Substitutions in an antibody Fv modeled against a Syntrophaceae carrier domain-containing protein

Target sequence: MNETILTTIKGGIMDLFPDVGKIPITPQMRLGDIPDYDSMAAVNLQVFLEERFPLKVSLDMLTEDMTLGELIEYIGRYVKNN

Starting Fv sequence: VH: QVQLVQSGAEVKKPGSSVKVSCKASGGTLKKSTVSWVRQAPGQGLEWMGWIMIRYDATNYAQKFQGRVIITADESSNTAYMELNSLKSEDTAVYYCAKEISLINNPDSYSFVFLLDIWGQGTMVTVSS VL: DIVLTQTPLSLPVSLGDQASISCRSSQSLVDSDGNTYLHWYLQKPGQSPKLLIYKASNRFSGVPDRFSGSGSGTDFTLKISRVEAEDLGVYFCSQDFQNPPETFGAGTKLELK

This is the structural model for those sequences.
């Protein structure tokens, strides 16, 4: 059974950022809402995404103001029903 | 409402290149995906590729891979499509179109992607 | 690639007629959750295409209710309950079930007898 993009990213965020468990992980969450989100956090997120999805994700994209919903939409344009 | 105005018609020789512009007014393209679609005379529509302007991310139909380059300039609110090594079969009207995304299933946060605003089209004629 | 086959290719009508246009897909355009990825565009003479129907049956903003879409799986239909002069043109179905690539049907020309 294929995991949804949302479910995959939620799991990855909880694994990468255990302190995020204090806030809801919803499509409206900004990456900057992750506690201590910095350039290293962005690199760790990039690696996770590129391991799980057949696409490239630039660090310039993973800004503090990006929402989880925007990230899911981006991924969906590359991997939709493939 | 965003409006898309494309550059004028072009007549080209085989082997040359064409670059078509698509300028938006009434709103920004920065958060948009722009697709390029062509229509040969008397034929249907053929998707060529898209650009997600905010991320400078592109994807091309396999048929055009290696010949098409889609770019954008955020400061001028303009997208571009360049098609190289032109052949007579490339004679067509070339359209830019802005996507809209709609949530298909809120539980999985999946989307449909639709082409809601189209430019007026640019006729490119490739002839000797 | 997903192939969309439209029938008929040309549909002559009189104003006021009902019109029916078919689109058949080479594979299902409905996912496991029941979501449909089939859309319709209208290209009036000398104009660019305009979105008409999305997700098989949803009218886009500003589209008159004489247009209706139906179907599921591989077989889809667009109906016009009473054809008006402004409805003449070429109708294309399209899919974004797999993206990339989006694909289009060859079109159905709705024209006066």
């Amino acid at each position: 059974m294929n995991e949804t993009i949302l479910t995959t990213i939620k799991g990855g965020i909880m694994d990468l950022f255990p302190d995020v468990g204090k806030i809801p992980i919803t499509p409206q969450m900004r990456l900057g809402d992750i506690p201590d989100y910095d350039s290293m956090a962005a690199v760790n997120l990039q690696v996770f995404l590129e391991e799980r999805f057949p696409l490239k994700v630039s660090l310039d994209m993973l800004t503090e103001d990006m929402t989880l919903g925007e990230l899911i939409e981006y991924i969906g344009r590359y991997v939709k029903n493939n | 409402q965003v409006q898309l105005v494309q550059s004028g018609a072009e007549v080209k020789k085989p082997g040359s290149s064409v670059k078509v512009s698509c300028k938006a007014s009434g709103g920004t393209l920065k958060k948009s995906t722009v697709s390029w679609v062509r229509q040969a005379p008397g034929q249907g529509l053929e998707w060529m590729g898209w650009i997600m302007i905010r991320y400078d991310a592109t994807n091309y139909a396999q048929k055009f891979q290696g010949r098409v380059i889609i770019t954008a300039d955020e400061s001028s609110n303009t997208a571009y499509m360049e098609l190289n090594s032109l052949k007579s079969e490339d004679t067509a009207v070339y359209y830019c179109a802005k996507e809209i995304s709609l949530i298909n299933n809120p539980d999985s946060y999946s989307f449909v992607f639709l082409l809601d605003i189209w430019g007026q089209g640019t006729m490119v004629t490739v002839s000797s | 690639d997903i192939v969309l086959t439209q029938t008929p290719l040309s549909l002559p009508v009189s104003l006021g007629d009902q019109a029916s246009i078919s689109c058949r897909s080479s594979q299902s355009l409905v996912d496991s959750d029941g979501n449909t990825y089939l859309h319709w565009y209208l290209q009036k003479p000398g104009q660019s295409p305009k979105l008409l129907i999305y997700k098989a049956s949803n009218r886009f903003s500003g589209v008159p209710d004489r247009f209706s879409g139906s179907g599921s799986g591989t077989d889809f239909t667009l109906k016009i309950s009473r054809v008006e002069a402004e409805d003449l043109g070429v109708y294309f179905c399209s899919q974004d079930f797999q993206n990339p690539p989006e694909t289009f049907g060859a079109g159905t020309k709705l024209e006066l007898k």

The site on this carrier domain-containing protein centers on a helix bearing Glu70, Glu73, Tyr74, Arg77 and Tyr78. It extends to Met61 and Met66, to Thr4 and Pro27, and to the tail of Lys80, Asn81 and Asn82. Antibody residues are marked heavy-chain or light-chain, and all others belong to the target. Numbering is sequential along each chain, rather than by an antibody scheme.

All structures and binding outcomes here are computed predictions, not measurements. Each mutant is made from the running best, initially the starting Fv, and compared with it.

1. Light-chain Asp96, in CDR-L3, forms a salt bridge with Lys80 and a hydrogen bond to it through backbone. What does D96G do? It is predicted to impair binding severely, and no reliable complex emerges. Glycine removes the charge that pairs with the lysine and may also loosen the loop. The starting design remains the running best.

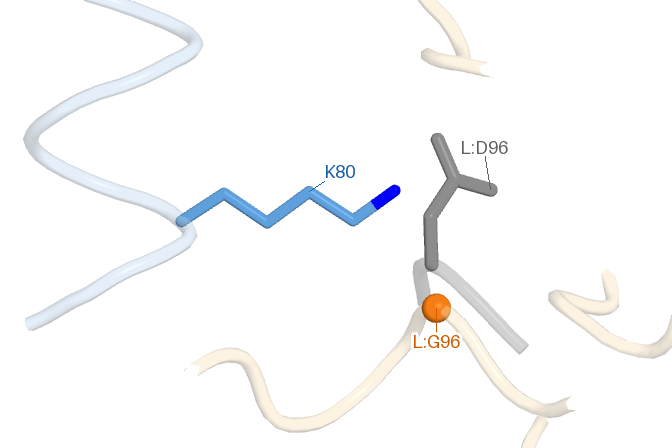
Light-chain D96G is shown near Lys80, with the old side chain in gray, the new one in orange and target residues in blue. Dashes in these pictures mark polar contacts in a single prediction; the description keeps to bonds found in a majority of the models.

2. In CDR-L1, light-chain Asp31 grazes Asn81 and light-chain Tyr37 rests against Lys80. How does D31Y/Y37R fare? The mutant ranks far worse and cannot be placed with confidence. Removing an acid and adding an arginine makes the loop more positive, which plausibly repels Lys80, though the two effects cannot be separated.

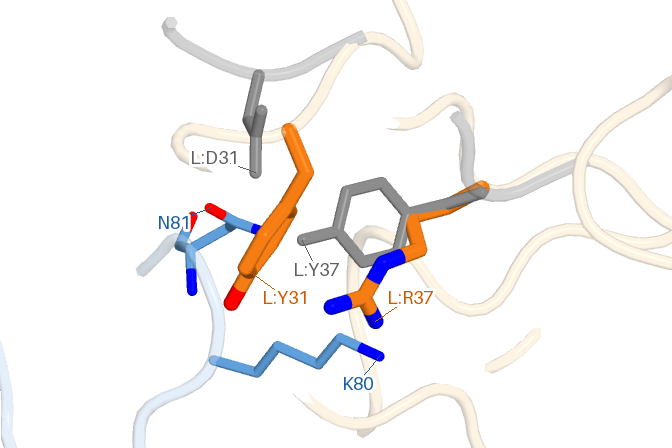
Light-chain D31Y/Y37R is laid onto the earlier pose beside Lys80 and Asn81.

3. Heavy-chain Ser108, in CDR-H3, lies against Thr4, while light-chain Glu102, in CDR-L3, makes no lasting target contact. What follows from S108T/E102Y? Predicted binding is improved, and both substitutions enter the running best. The threonine still meets Thr4, and the tyrosine hydrogen-bonds to the backbone of Arg77. Heavy-chain Asn59 now packs against Tyr78, light-chain Asp31 against Asn81 and light-chain Ser32 against Asn82, while light-chain Phe97 lets go of Asn81. The tyrosine's reach or the threonine's extra methyl could help, but neither is tested alone.

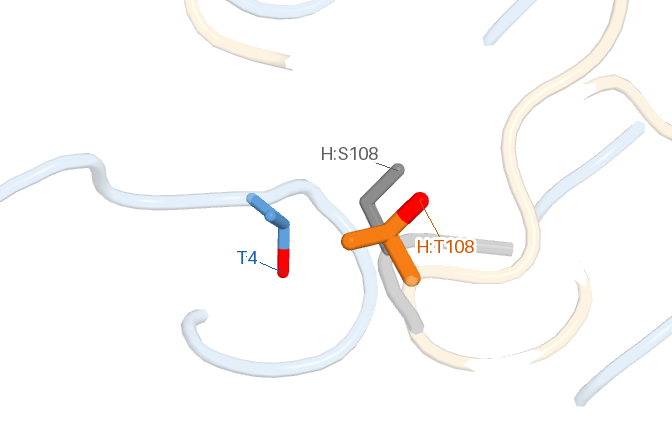
Heavy-chain S108T is shown with Thr4.

4. Heavy-chain Tyr55, in CDR-H2, sits on Met61, Met66 and Tyr74, and heavy-chain Thr108 touches Thr4. What is the effect of Y55F/T108S? The pair is predicted to be highly damaging, leaving no dependable pose. Only a hydroxyl and a methyl are removed. Since the starting design docks with that serine, suspicion leans toward the missing hydroxyl, but the packing contacts do not explain so large a loss.

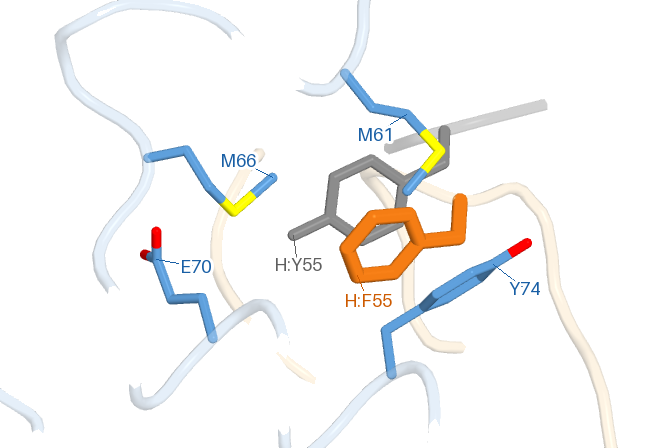
Heavy-chain Y55F is shown among Met61, Met66, Glu70 and Tyr74.

5. Light-chain Asp96 holds Lys80 by a salt bridge and a hydrogen bond involving backbone. How does D96E compare? It ranks far worse, with no trustworthy placement of the Fv. Glutamate keeps the charge but is one methylene longer. Taken with the glycine result, this suggests that the position needs aspartate's particular geometry, either to meet the lysine or to shape the loop.

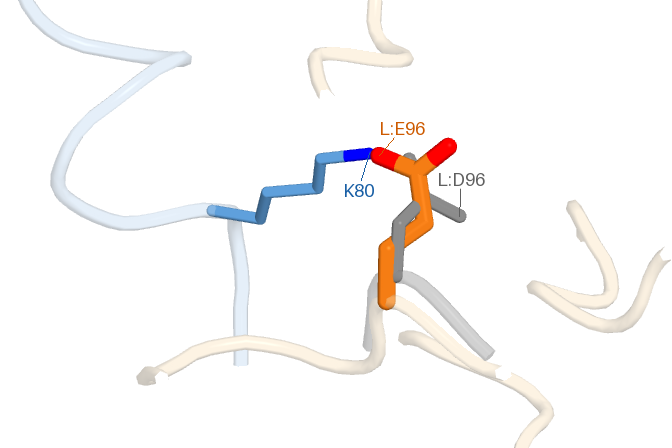
Light-chain D96E is superimposed on the earlier pose next to Lys80.

6. Heavy-chain Trp50, in CDR-H2, packs against Arg77 and Tyr78. What happens with W50I? The substitution is predicted to destabilize the complex greatly, and the docking becomes uncertain. Isoleucine is hydrophobic too, but it probably cannot replace the broad, flat indole as a surface for an arginine and a tyrosine.

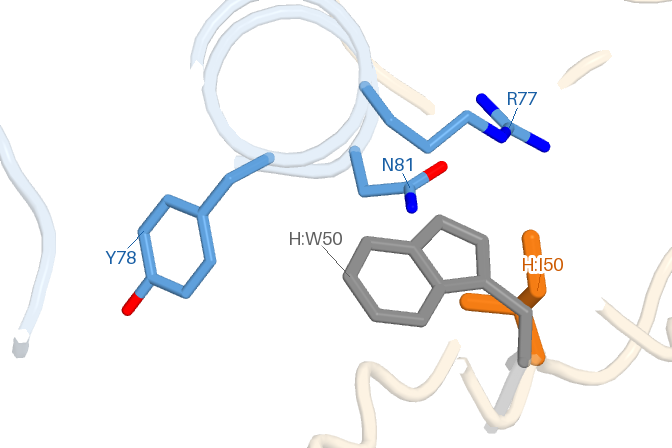
Heavy-chain W50I appears with Arg77, Tyr78 and Asn81.

7. Heavy-chain Tyr109, in CDR-H3, nestles against Pro27, Gly69 and Ile72. What does Y109E bring? Predicted binding is sharply reduced, with no credible pose. This patch is nonpolar, so a carboxylate would likely give up its water without finding a partner, while the ring's packing is lost.

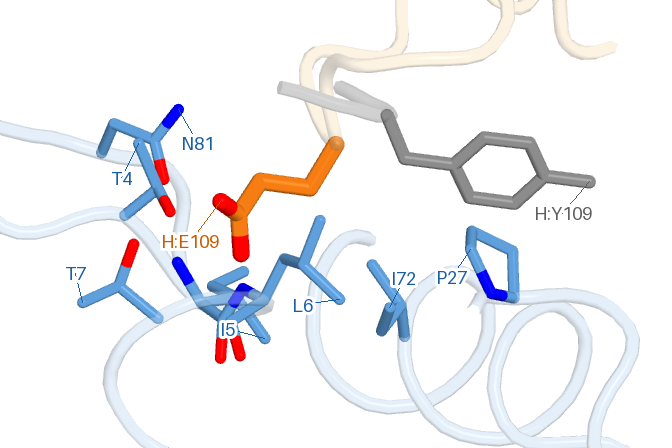
Heavy-chain Y109E is overlaid on the earlier pose, with target residues including Leu6, Pro27 and Ile72.

8. Heavy-chain Asp107, in CDR-H3, only brushes Leu6. How does D107S rank? It ranks far worse and yields no settled complex. So faint a contact does not explain the result. The aspartate may support the conformation of the long CDR-H3 loop.

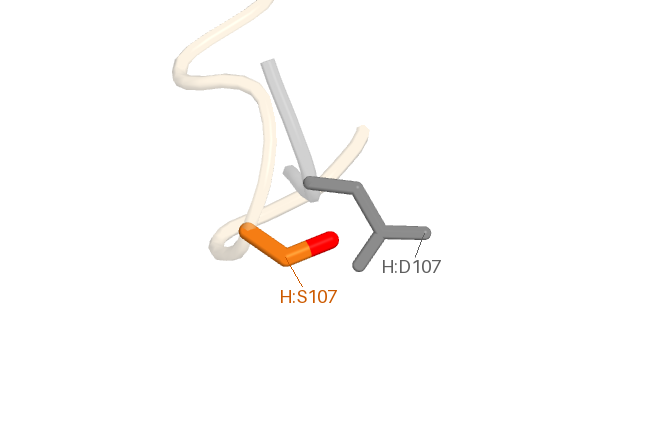
Heavy-chain D107S is shown with no target residue near enough to draw.

9. Heavy-chain Phe111, in CDR-H3, packs on Glu73 and hydrogen-bonds through backbone to Lys80. Light-chain Pro100, in CDR-L3, leans on Tyr78. What comes of F111N/P100V? The combination is predicted to impair binding heavily, and no convincing pose is found. Asparagine offers much less packing surface, and valine lacks proline's restraint on the backbone, so either could be responsible.

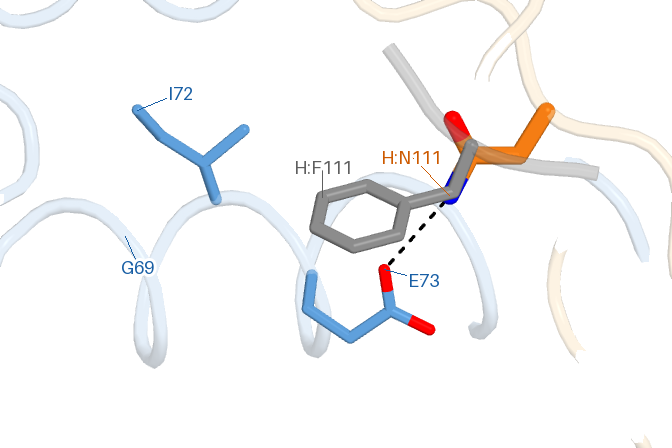
Heavy-chain F111N is drawn beside Gly69, Ile72 and Glu73.

10. Heavy-chain Met52, in CDR-H2, fits against Tyr74, Arg77 and Tyr78, and heavy-chain Phe111 contacts Glu73 and Lys80. What is predicted for M52F/F111K? Predicted binding is greatly reduced, and the Fv has no well-defined position. A rigid ring may fit poorly where flexible methionine sits. The lysine could in principle pair with Glu73, but any such benefit fails to rescue the pair.

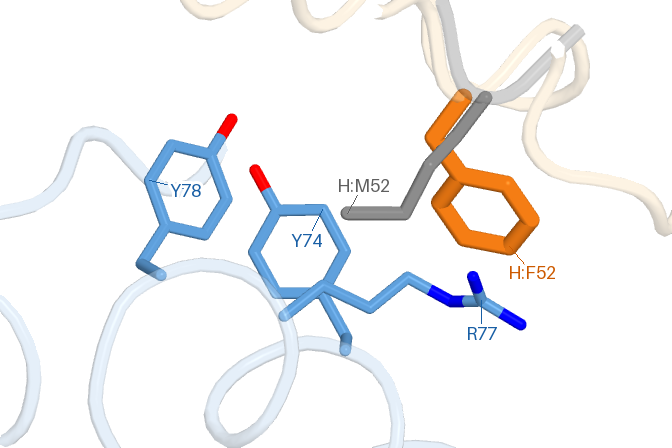
Heavy-chain M52F is placed on the earlier pose among Tyr74, Arg77 and Tyr78.

11. Heavy-chain Tyr55 covers Met61, Met66 and Tyr74, and heavy-chain Tyr109 covers Pro27, Gly69 and Ile72. How does Y55F/Y109F perform? The mutant ranks far worse, without a reliable pose. Both rings remain, so at least one hydroxyl seems to matter. Neither tyrosine shows a hydrogen bond to the target, however, which leaves the cause unclear.

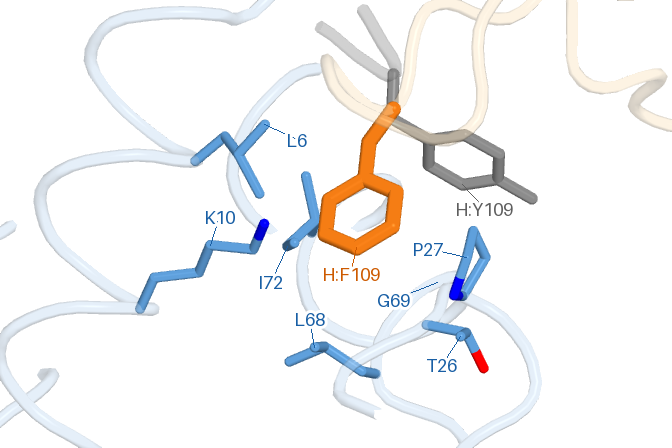
Heavy-chain Y109F is shown with target residues including Leu6, Pro27, Gly69 and Ile72.

12. In CDR-H2, heavy-chain Tyr55 rests on Met61, Met66 and Tyr74, and heavy-chain Asn59 on Tyr78. What does Y55G/N59Q do? It is predicted to destabilize the complex strongly. In a shifted pose, the glycine scarcely reaches Met61 and Tyr74, and the glutamine hydrogen-bonds to the backbone of Asn81. Heavy-chain Thr33 loses Arg77 and heavy-chain Trp50 loses Tyr78. New packing elsewhere on Met66, Tyr78 and Leu6 apparently cannot make up for these losses and the missing ring.

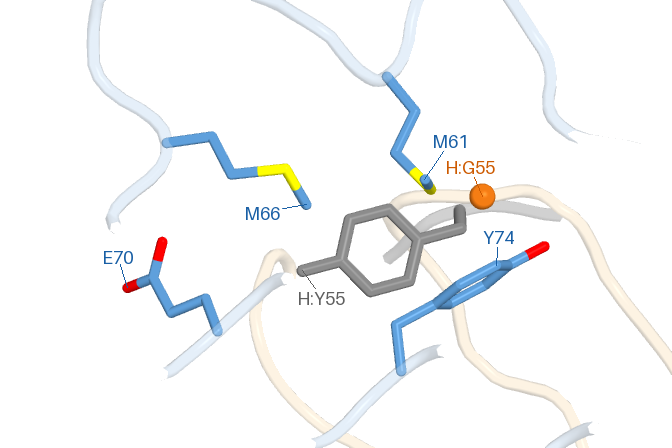
Heavy-chain Y55G appears beside Met61, Met66, Glu70 and Tyr74.

13. Heavy-chain Phe111 meets Glu73 and Lys80, while light-chain Pro100 meets Tyr78. Where does F111R/P100L stand? It is predicted to be very damaging, and the complex cannot be modeled confidently. Asparagine, lysine and arginine all accompany large losses at heavy-chain position 111, which fits a preference for a nonpolar ring. Each comes with a second substitution, though, so the inference is tentative.

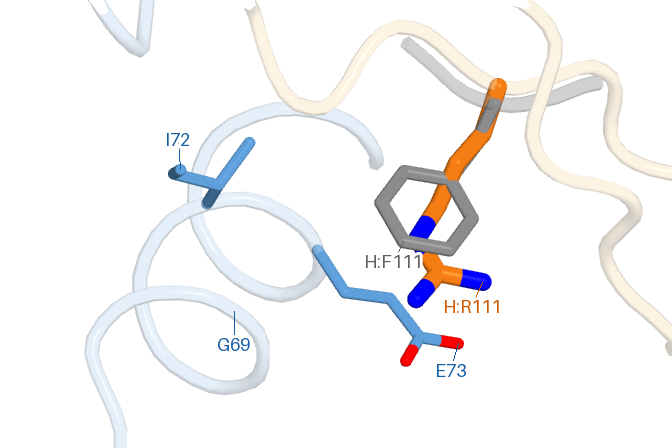
Heavy-chain F111R is set onto the earlier pose near Gly69, Ile72 and Glu73.

14. Heavy-chain Arg54 forms a salt bridge with Glu70, and neighboring heavy-chain Tyr55 packs on Met61, Met66 and Tyr74. What results from R54Y/Y55F? The mutant ranks worse. The pose moves, and the new tyrosine packs against Asp60, Met61 and Met66, hydrogen-bonding to the backbone of Asp60 and Met61. The phenylalanine keeps Met61 and Tyr74, and heavy-chain Lys31 takes over the bridge to Glu70. Heavy-chain Trp50 and Asn59 lose Tyr78, and light-chain Asp31 loses Asn81. The new contacts may explain why the drop is milder than in the other mutants carrying Y55F.

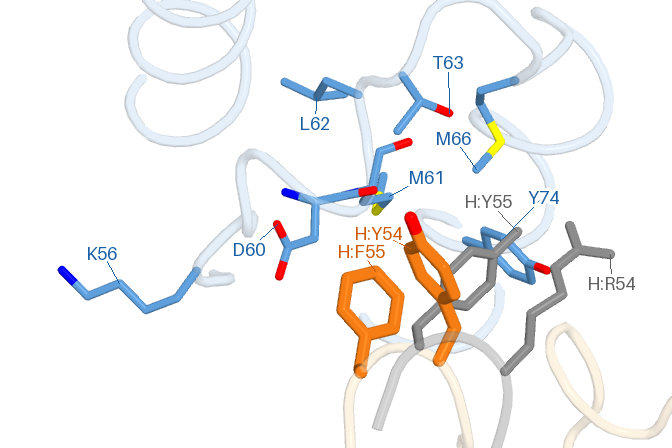
Heavy-chain R54Y/Y55F is shown with target residues including Asp60, Met61, Met66 and Tyr74.

15. Heavy-chain Leu115, in CDR-H3, has no persistent contact with the target. What does L115M do? It is predicted to improve binding and joins the running best. The methionine also stays off the target. Light-chain Tyr37 now packs on Asn81, and light-chain Phe97 hydrogen-bonds to that residue through backbone. Meanwhile heavy-chain Phe113 no longer packs on Lys80, nor light-chain Asp31 on Asn81, nor light-chain Ser32 on Asn82. The effect is presumably indirect, perhaps through packing between the antibody's own loops.

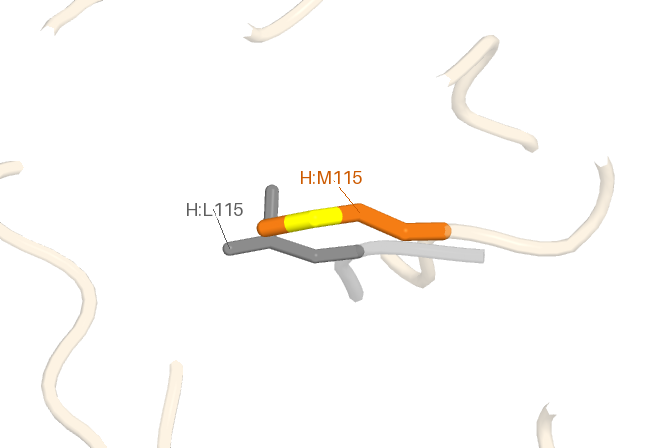
Heavy-chain L115M is shown with no target residue within drawing range.

16. Heavy-chain Tyr55 lies across Met61, Met66 and Tyr74. How does Y55R fare? Predicted binding is drastically reduced, and no secure pose remains. Although Glu70 is nearby, a flexible, charged side chain probably suits this patch of methionines and an aromatic ring poorly. No replacement tried here, alone or paired, matches tyrosine.

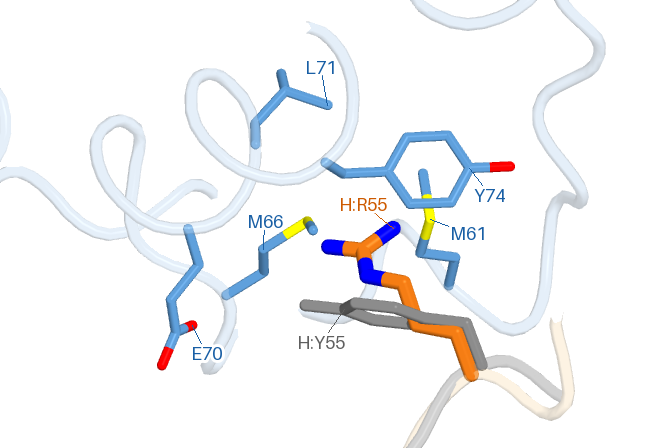
Heavy-chain Y55R is mapped onto the earlier pose beside Met61, Met66, Glu70, Leu71 and Tyr74.

17. Heavy-chain Thr33, in CDR-H1, packs on and hydrogen-bonds to Arg77, while heavy-chain Trp50 supports Arg77 and Tyr78. What is the outcome of T33E/W50Y? The mutant ranks far worse, with its placement unresolved. Glutamate might pair with the arginine, but heavy-chain Glu99 already does, and a second acid could crowd it. Tyrosine, like isoleucine, may also be too small to replace the indole.

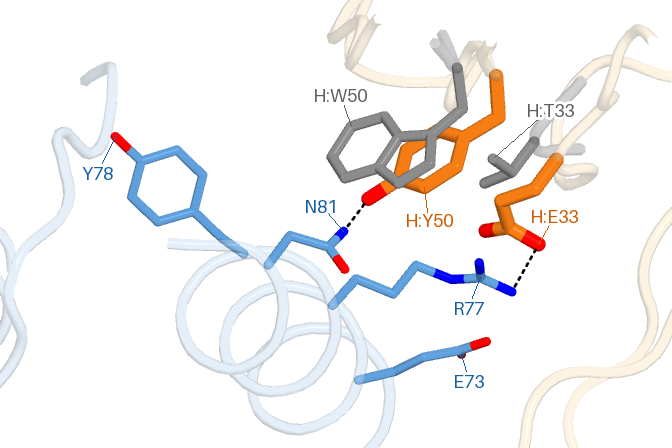
Heavy-chain T33E/W50Y is drawn with Glu73, Arg77, Tyr78 and Asn81.

18. Heavy-chain Arg54 bridges to Glu70, and light-chain Ser32 shares a backbone-to-backbone hydrogen bond with Asn82. What follows from R54G/S32N? The pair is predicted to impair binding markedly. Neither new residue keeps a steady hold on the target, and the pose shifts. Heavy-chain Lys31 pairs with Glu70, heavy-chain Trp50 trades Tyr78 for Asn81, heavy-chain Met52 loses Tyr78, and heavy-chain Tyr109 loses Gly69. Both mutants lacking heavy-chain Arg54 shift, suggesting that it helps position the Fv, though neither isolates it.

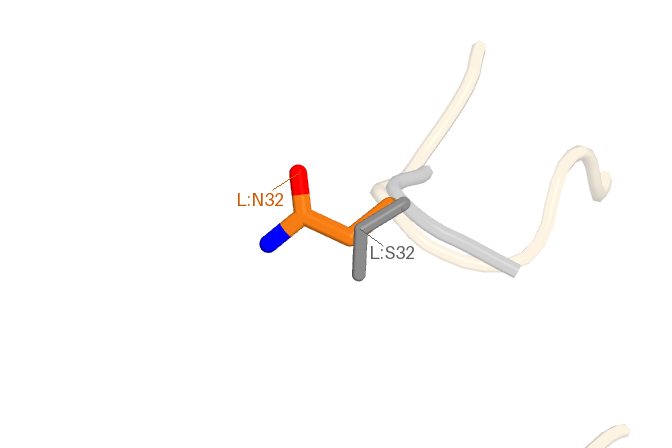
Light-chain S32N is shown with the old binder laid onto the new pose and no target residue close enough to draw.

The best design overall is mutant 15, which carries heavy-chain S108T/L115M and light-chain E102Y. It ranks far better than the start, and its predicted interface is of moderate confidence.

Final Fv sequence: VH: QVQLVQSGAEVKKPGSSVKVSCKASGGTLKKSTVSWVRQAPGQGLEWMGWIMIRYDATNYAQKFQGRVIITADESSNTAYMELNSLKSEDTAVYYCAKEISLINNPDTYSFVFLMDIWGQGTMVTVSS VL: DIVLTQTPLSLPVSLGDQASISCRSSQSLVDSDGNTYLHWYLQKPGQSPKLLIYKASNRFSGVPDRFSGSGSGTDFTLKISRVEAEDLGVYFCSQDFQNPPYTFGAGTKLELK

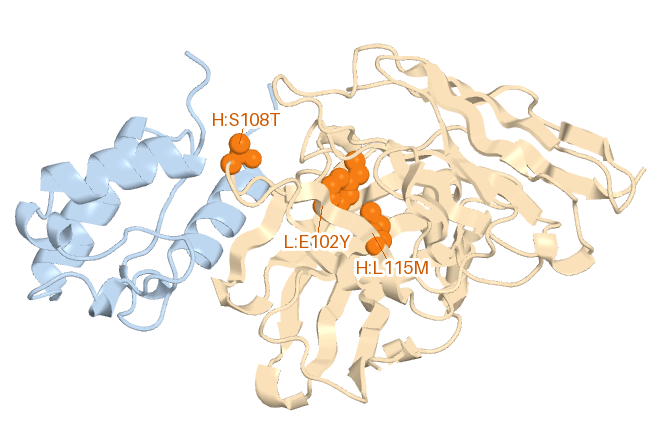
The whole final complex is shown with the target in pale blue, the binder in pale orange and side chains that differ from the start as orange spheres.

The predictions favor a binder built around Arg77, with a small hydrogen-bonding side chain at heavy-chain Thr33, an acid at heavy-chain Glu99 and a broad ring at heavy-chain Trp50. Flexible heavy-chain Met52 and aromatic heavy-chain Phe113 complete that packing. They favor tyrosines at heavy-chain positions 55 and 109 for the nonpolar patches around Met61 and Pro27, and phenylalanine at heavy-chain position 111 over Ile72 and Glu73. Heavy-chain Arg54 supplies a positive charge for Glu70, and heavy-chain Ser101 a hydrogen bond for Glu73.

At the target's tail, the final model uses light-chain Ser32, Tyr37 and Phe97 to hold Asn81 and Asn82, partly through backbone. Light-chain Asp96 and heavy-chain Asp107 appear worth keeping, as does light-chain Tyr102, although none makes a steady target contact in that model. The predictions disfavor charges on the nonpolar patches, smaller replacements for the central rings, and probably added positive charge near Lys80. Even conservative swaps can be costly, and the predicted gains come from substitutions at the edge of the interface or behind it that leave the central side chains in place.